# Fitting a nanobody to Mini-ribonuclease 3

A leucine flanked by glutamates lies on a helix of Mini-ribonuclease 3 from Bacillota, and the starting nanobody (VHH) gathers its loops around it. The structures and binding effects described here are all inferred by computation, and none is measured.

Target sequence: MPVQTLAYIGDAVYELFVRQLVLSKHRAKPGRLHSLSIQYAKAVYQAAAALRILDLLTETEKNILLRGRNADPGTIAKNASPQEYRWASGLESLLGYLHLSGEHERLEELLLLIVEEGKDHASGQ

Starting nanobody: QVKLQESGGGLVQPGESLTLSCAVSVRGLSVLKMGWYRQAPGKQREMVASIFKSGIIKYLDSVKGRFTVSRDNTKNTVKLQMNSLKPEDTAIYYCNANAFPFYVHFEYWGQGTQVTVSS

Co-folded model of the target and the binder:
Amino acid sequence: MPVQTLAYIGDAVYELFVRQLVLSKHRAKPGRLHSLSIQYAKAVYQAAAALRILDLLTETEKNILLRGRNADPGTIAKNASPQEYRWASGLESLLGYLHLSGEHERLEELLLLIVEEGKDHASGQ
Amino acid sequence: QVKLQESGGGLVQPGESLTLSCAVSVRGLSVLKMGWYRQAPGKQREMVASIFKSGIIKYLDSVKGRFTVSRDNTKNTVKLQMNSLKPEDTAIYYCNANAFPFYVHFEYWGQGTQVTVSS
Repeated sequence: MPVQTLAYIGDAVYELFVRQLVLSKHRAKPGRLHSLSIQYAKAVYQAAAALRILDLLTETEKNILLRGRNADPGTIAKNASPQEYRWASGLESLLGYLHLSGEHERLEELLLLIVEEGKDHASGQ
Repeated sequence: QVKLQESGGGLVQPGESLTLSCAVSVRGLSVLKMGWYRQAPGKQREMVASIFKSGIIKYLDSVKGRFTVSRDNTKNTVKLQMNSLKPEDTAIYYCNANAFPFYVHFEYWGQGTQVTVSS
């Protein structure tokens, strides 16, 4: 399966997790919840998360993340550097791979690692 | 149906040791991550140590080398060995557990146990 197709699925997996995380921590209207979720979904955040977890990955997992990072991006977000966008795409490729492979406990582990580092950034507000 | 029961807090002198223990009673849920947070008066709650079912461990920088976290995956028990305690470690320590069924994050907290390191 192409890494861009893995990232397509991984984007949805990550978004669902982030929305449920935000909902579990806040009592707010949907517009406010969306604003909170964007802090985790931004390419800069995902790129930093990819770098933070890199040394915790298996060889197979790291290969998929780096292939997703190195793949030709179809569209680059206006508010992200090309490098940030590539790393975020790599992370989403890995999450999509783990989801489609049925590696749910590993996927959950990495998702928690990703958001707990950003929890320090988010809770600083 | 989730119950966290902490033990092991107390009053000690600087340089002494304490062991905190927490039993996590959960039925039908896999506890993916357990750990310890602390909150000193006037400060925000901070992560002290966490340990995943897989064995991945994270520590607050200021406790590295002094504190050791461990877990028993069969009993769902997490322990924090605190060595070389300092007055700065004085806080309420909270057991924390995370479960993640079907991509839904559940986070559970104990009631807390006081650790006081006299100056």

Residues are numbered sequentially along each chain, without an antibody numbering scheme. Every mutation is in the binder, and each variant is built on and compared with the baseline, the best design so far.

## 1. F52L and I56T

Both mutations lie in CDR2, where F52 rests against target E109, L112 and L113, and I56 only grazes target R106, E109 and L113. With F52L and I56T, predicted affinity falls sharply.

The variant cannot be placed reliably on the target, so its contacts are unknown. Both replacements remove nonpolar surface, which may leave the target leucines poorly covered. The baseline stays.

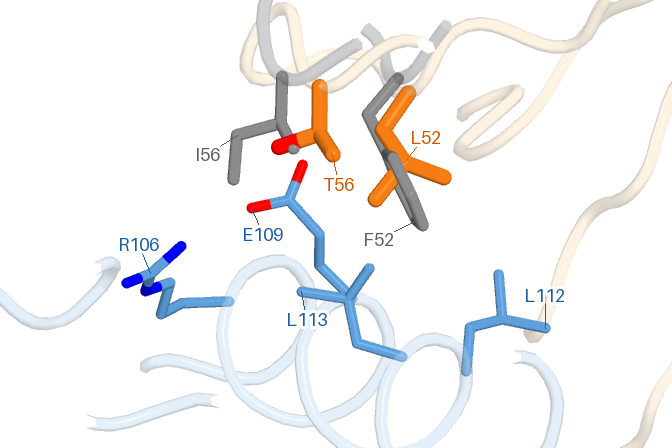
F52L and I56T near target R106, E109, L112 and L113, with old side chains gray, new ones orange and target residues blue. Each close-up shows one of several predicted models, with close polar atoms joined by dashes; the description keeps to bonds found in a majority of the models.

## 2. F52L and E107S

The F52 ring over target E109, L112 and L113 again becomes leucine, while E107 in CDR3, which brushes target K25, becomes serine. This variant is predicted to bind far more loosely than the baseline.

Its position on the target is again uncertain. The shared F52L suggests that the broad ring matters, although leucine is never tested there alone. Neither mutation is kept.

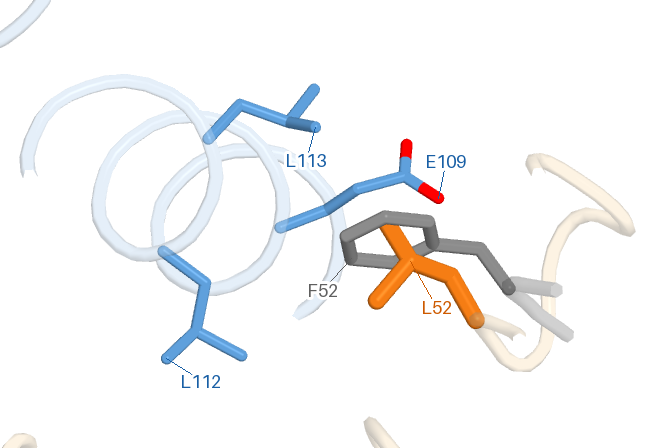
F52L beside target E109, L112 and L113.

## 3. S54Y and F100I

S54 in CDR2 hydrogen-bonds to target E109, and F100 in CDR3 lies against target F17, E108 and L111. In this model, S54Y with F100I appears to leave the binder worse at binding.

No dependable arrangement of the complex emerges. Tyrosine may crowd the serine's place, or isoleucine may lack the ring's reach, and the pair is discarded.

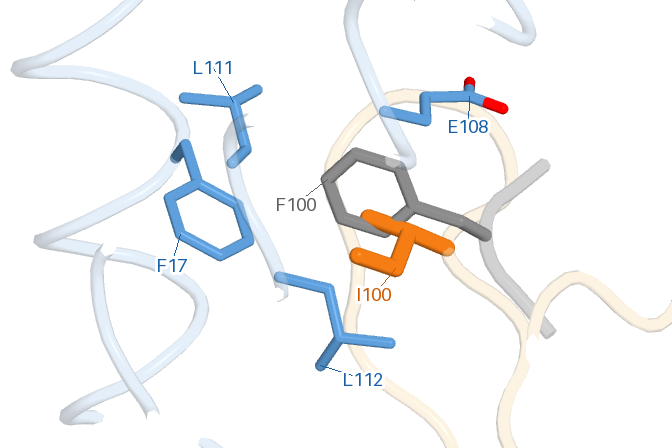
F100I near target F17, E108, L111 and L112.

## 4. L32Y

L32 in CDR1 sits against target E108, E109 and L112. Introducing L32Y greatly lowers the binder's computed affinity.

The variant has no well-defined binding position, but this time a single mutation is responsible. A plausible reading is that leucine fits closely against the helix, leaving too little room for a long, rigid tyrosine. L32 stays.

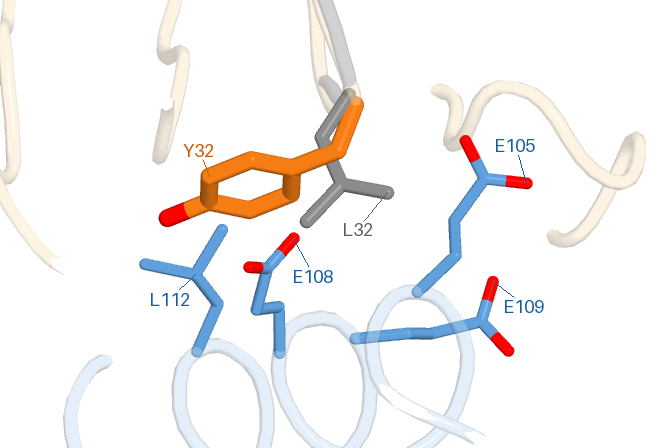
L32Y, overlaid on the earlier design's pose, with target E105, E108, E109 and L112.

## 5. S54L and Y103F

S54 hydrogen-bonds to target E109. Y103 in CDR3 hydrogen-bonds to target H99 and H104, leans on H99 and L107, and bonds through its backbone to Q20. Predicted affinity after S54L and Y103F stands far below that of the baseline.

The model cannot settle where the variant sits. Each mutation removes a hydroxyl and adds nonpolar character beside polar target residues, so either could contribute. Both are dropped.

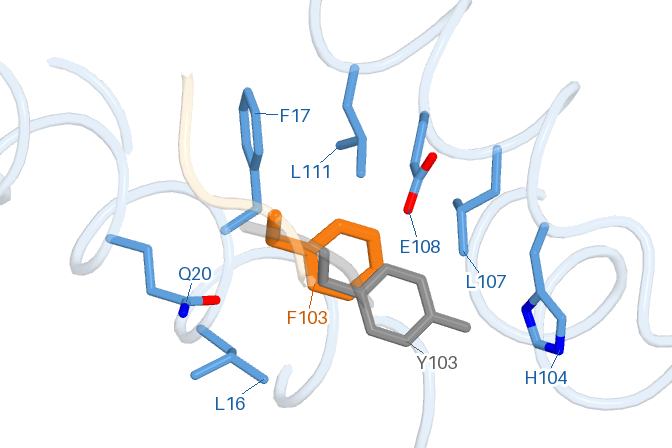
Y103F among target residues including F17, Q20, H104 and L107.

## 6. S54P and F100V

Proline replaces the serine bonded to target E109, and valine replaces the ring against target F17, E108 and L111. This variant is expected to bind much less strongly than the baseline.

Its contacts cannot be assigned with confidence. Proline restricts the loop and has no backbone NH to donate, while valine is much shorter than phenylalanine. Either could explain the loss, and neither is kept.

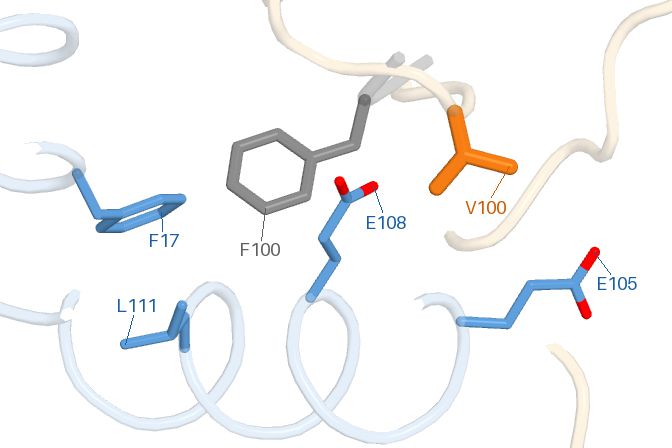
F100V near target F17, E105, E108 and L111.

## 7. F100K

Here F100, against target F17, E108 and L111, changes alone. With F100K, predicted affinity stays about where it was.

The binder shifts, and K100 lies along target E108 and forms a salt bridge with it. Binder S50 gains a hydrogen bond to target E116 and N98 meets target L112, while Y103 leaves target H99 and L107. These gains and losses may cancel, so a ring is apparently not essential here. The baseline remains the starting design.

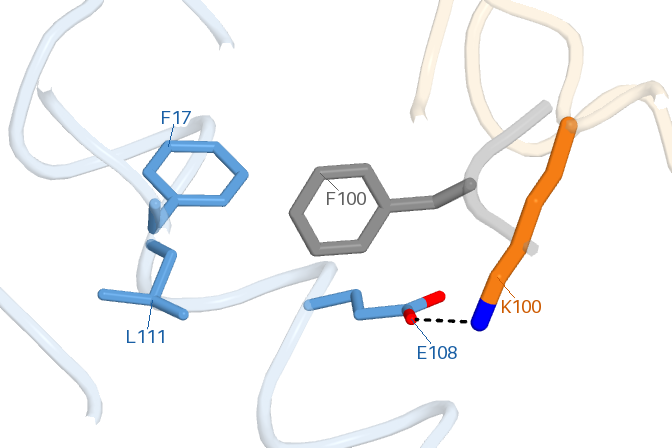
F100K with target F17, E108 and L111.

## 8. S30Q and F100Y

S30 in CDR1 lightly touches target E105, and F100 still lies against target F17, E108 and L111. The variant with S30Q and F100Y is predicted to bind more tightly than the baseline.

Q30 remains marginal to E105, but the binder moves and Y100 settles against target H104, E105 and E108. Binder I56, N98 and F102 gain contact with target L56, L112 and F17, respectively, while Y103 loses its hold on target Q20 and H99.

A ring tipped with a hydroxyl may suit this polar patch, although the two mutations cannot be credited separately. Both enter the new baseline.

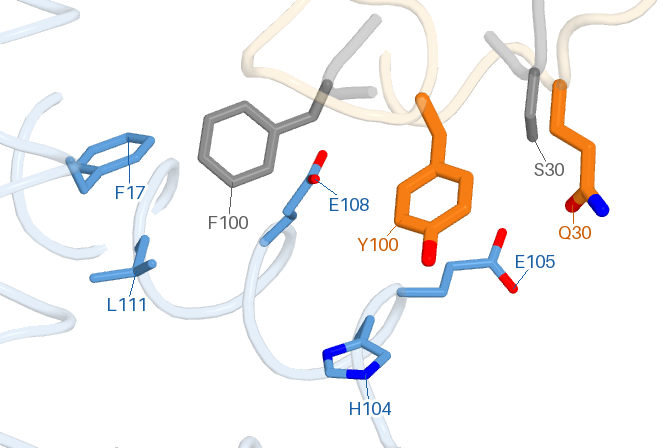
F100Y and S30Q with target F17, H104, E105, E108 and L111.

## 9. Y100W

Y100 now rests on target H104, E105 and E108. In this model, Y100W appears to leave the binder worse at binding.

W100 contacts target F17 and E108 in a shifted complex. Binder Y103 regains hydrogen bonds to target Q20 and H99, but I56 leaves target L56 and L113, and N98 leaves L112. The larger ring seems to favor a position that covers these leucines less well. Y100 stays.

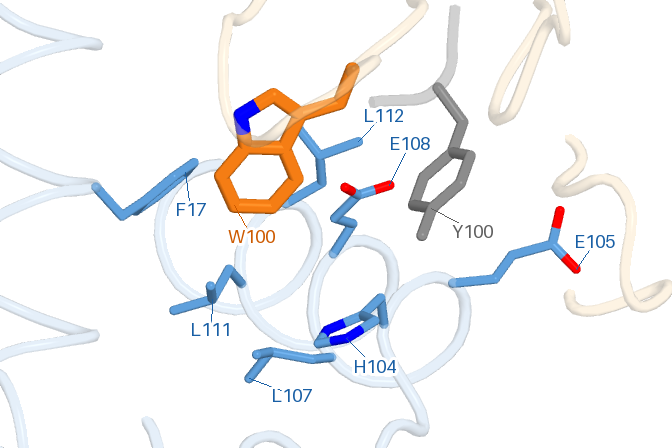
Y100W near target residues including F17, H104, E105 and E108.

## 10. Y103K

In the current baseline, Y103 only skims target Q20. Introducing Y103K lowers computed affinity.

K103 is equally peripheral, so its own contacts do not explain the result. The binder shifts, bringing P101 to target F17, Q20 and E108, while Y100 loses target H104 and the F102 backbone loses its bond to E108. The tyrosine may help shape CDR3, and it is retained.

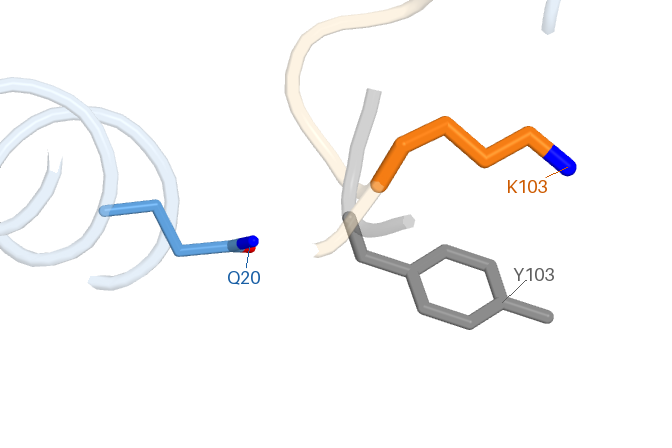
Y103K beside target Q20.

## 11. A99K and E107Y

Within CDR3, A99 has slight contact with target E108, and E107 now forms a salt bridge with target K25. Predicted affinity after A99K and E107Y stands below that of the baseline.

K99 finds no lasting partner, and Y107 merely brushes target L112. As the binder moves, it also loses the Y100 contact with target H104 and the F102 backbone bond to E108. The missing salt bridge and added bulk at position 99 are both possible causes. Neither mutation is kept.

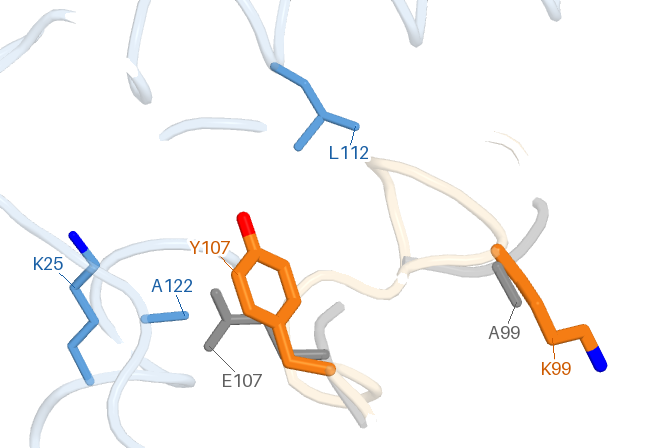
E107Y and A99K with target K25, L112 and A122.

## 12. A99Y

A99, at the fringe of target E108, now changes alone. The A99Y variant is expected to bind far less strongly than the baseline.

Y99 makes no stable contact with the target. The binder repositions, gaining some contacts but pulling L32 off target E105 and L112, and I56 off L113. As may also happen with lysine, a large side chain here probably disturbs the loop without adding a contact of its own. Alanine stays.

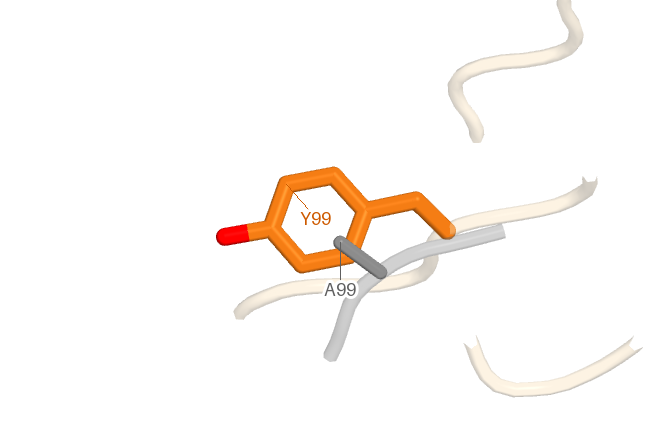
A99Y, with no target residue close enough to be drawn.

## 13. F102S

F102 in CDR3 lies against target F17, Q20 and E108, and its backbone hydrogen-bonds to E108. With F102S, predicted affinity rises.

S102 keeps the backbone bond and adds a side-chain hydrogen bond to the same glutamate. Binder Q30 takes over from L32 against target E105. A short hydroxyl can cooperate with the backbone in holding a carboxylate, which apparently outweighs the lost aromatic contact. F102S joins the baseline.

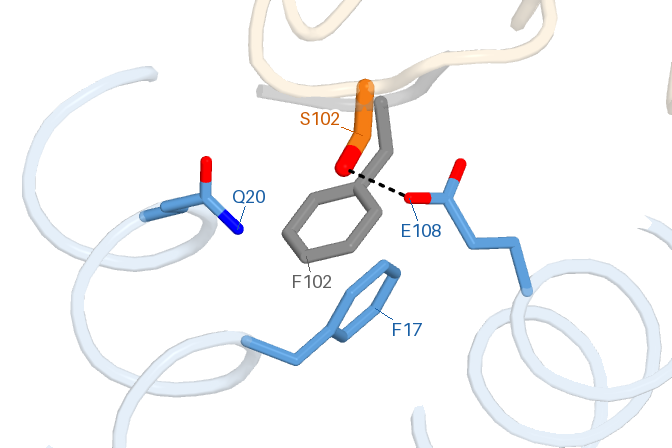
F102S with target F17, Q20 and E108.

## 14. F106H

F106 in CDR3 covers target F17, Q20, L21 and S24. The F106H variant is predicted to bind more loosely than the baseline.

H106 holds no consistent contact. The neighboring salt bridge from binder E107 to target K25 disappears, as does the S54 backbone bond to target E109. The smaller, more polar ring is probably a poor match for the nonpolar F17 and L21. F106 is retained.

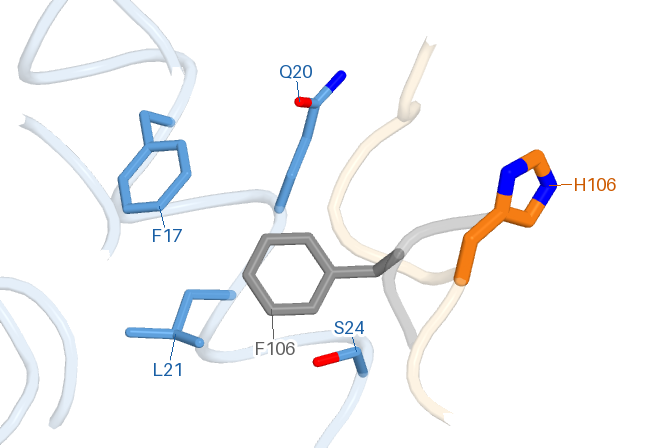
F106H near target F17, Q20, L21 and S24.

## 15. S102N and F106Y

S102 holds target E108 through backbone and side chain, while F106 covers target F17, Q20, L21 and S24. In this model, S102N with F106Y appears to leave the binder much worse at binding.

Neither new residue stays engaged, and the shifted binder loses contacts with target H104, E105 and L112. Asparagine may miss the serine's bonding geometry, and tyrosine, like histidine, brings polarity to position 106. Their separate effects are unknown, and both are dropped.

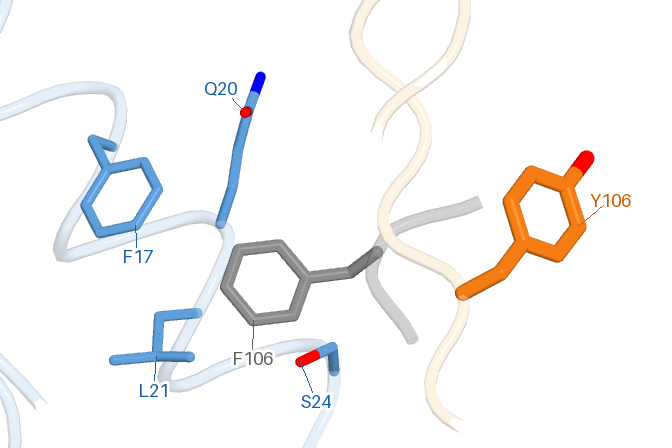
F106Y near target F17, Q20, L21 and S24.

## 16. S54G

S54 now bonds to target E109 through both backbone and side chain. Introducing S54G keeps computed affinity about the same.

G54 preserves the backbone bond, while binder L32 gains contact with target E105 and F52 with E116. The hydroxyl thus seems dispensable. Earlier losses with tyrosine, leucine and proline could reflect crowding or backbone strain, though each came with another mutation. The baseline keeps serine.

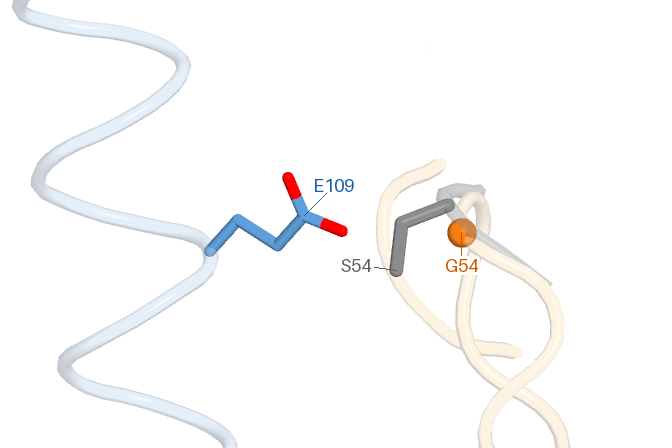
S54G beside target E109.

## What this target wants from a binder

The best design is variant 13, carrying S30Q, F100Y and F102S. It is predicted to bind far better than the starting nanobody, with moderate confidence in the modelled interface.

Final sequence: QVKLQESGGGLVQPGESLTLSCAVSVRGLQVLKMGWYRQAPGKQREMVASIFKSGIIKYLDSVKGRFTVSRDNTKNTVKLQMNSLKPEDTAIYYCNANAYPSYVHFEYWGQGTQVTVSS

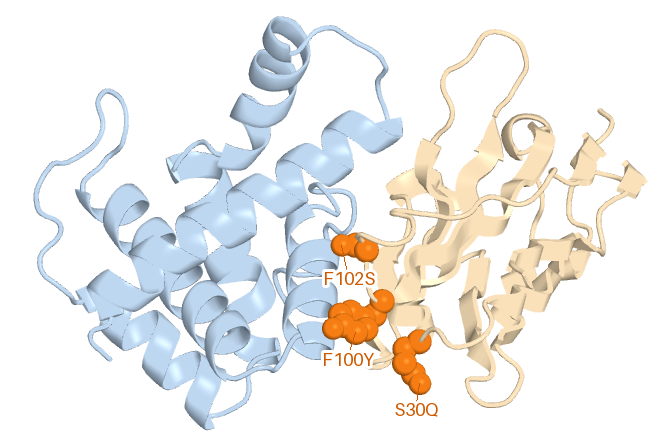
The whole final complex, with the target pale blue, the binder pale orange and side chains that differ from the start as orange spheres.

The predictions favor well-fitted nonpolar side chains on the target's nonpolar patches. Binder L32, F52 and I56 together cover target L112, L113 and L56, and a plain phenylalanine at binder position 106 covers target F17 and L21.

Around the target's glutamates, they favor polar partners. Serine at binder position 102 bonds to E108, a small residue at 54 offers its backbone to E109, and tyrosine at 100 spans H104, E105 and E108. Salt bridges complete the modelled interface, joining binder K33, K53 and E107 to target E116, E105 and K25, respectively, although none is tested in isolation.

The predictions argue against tyrosine at binder positions 32 and 99, tryptophan at 100, lysine at 103 and histidine at 106. With less certainty, because the mutations come in pairs, they also discourage shrinking F52, placing bulk or proline at 54, and removing the charge at 107.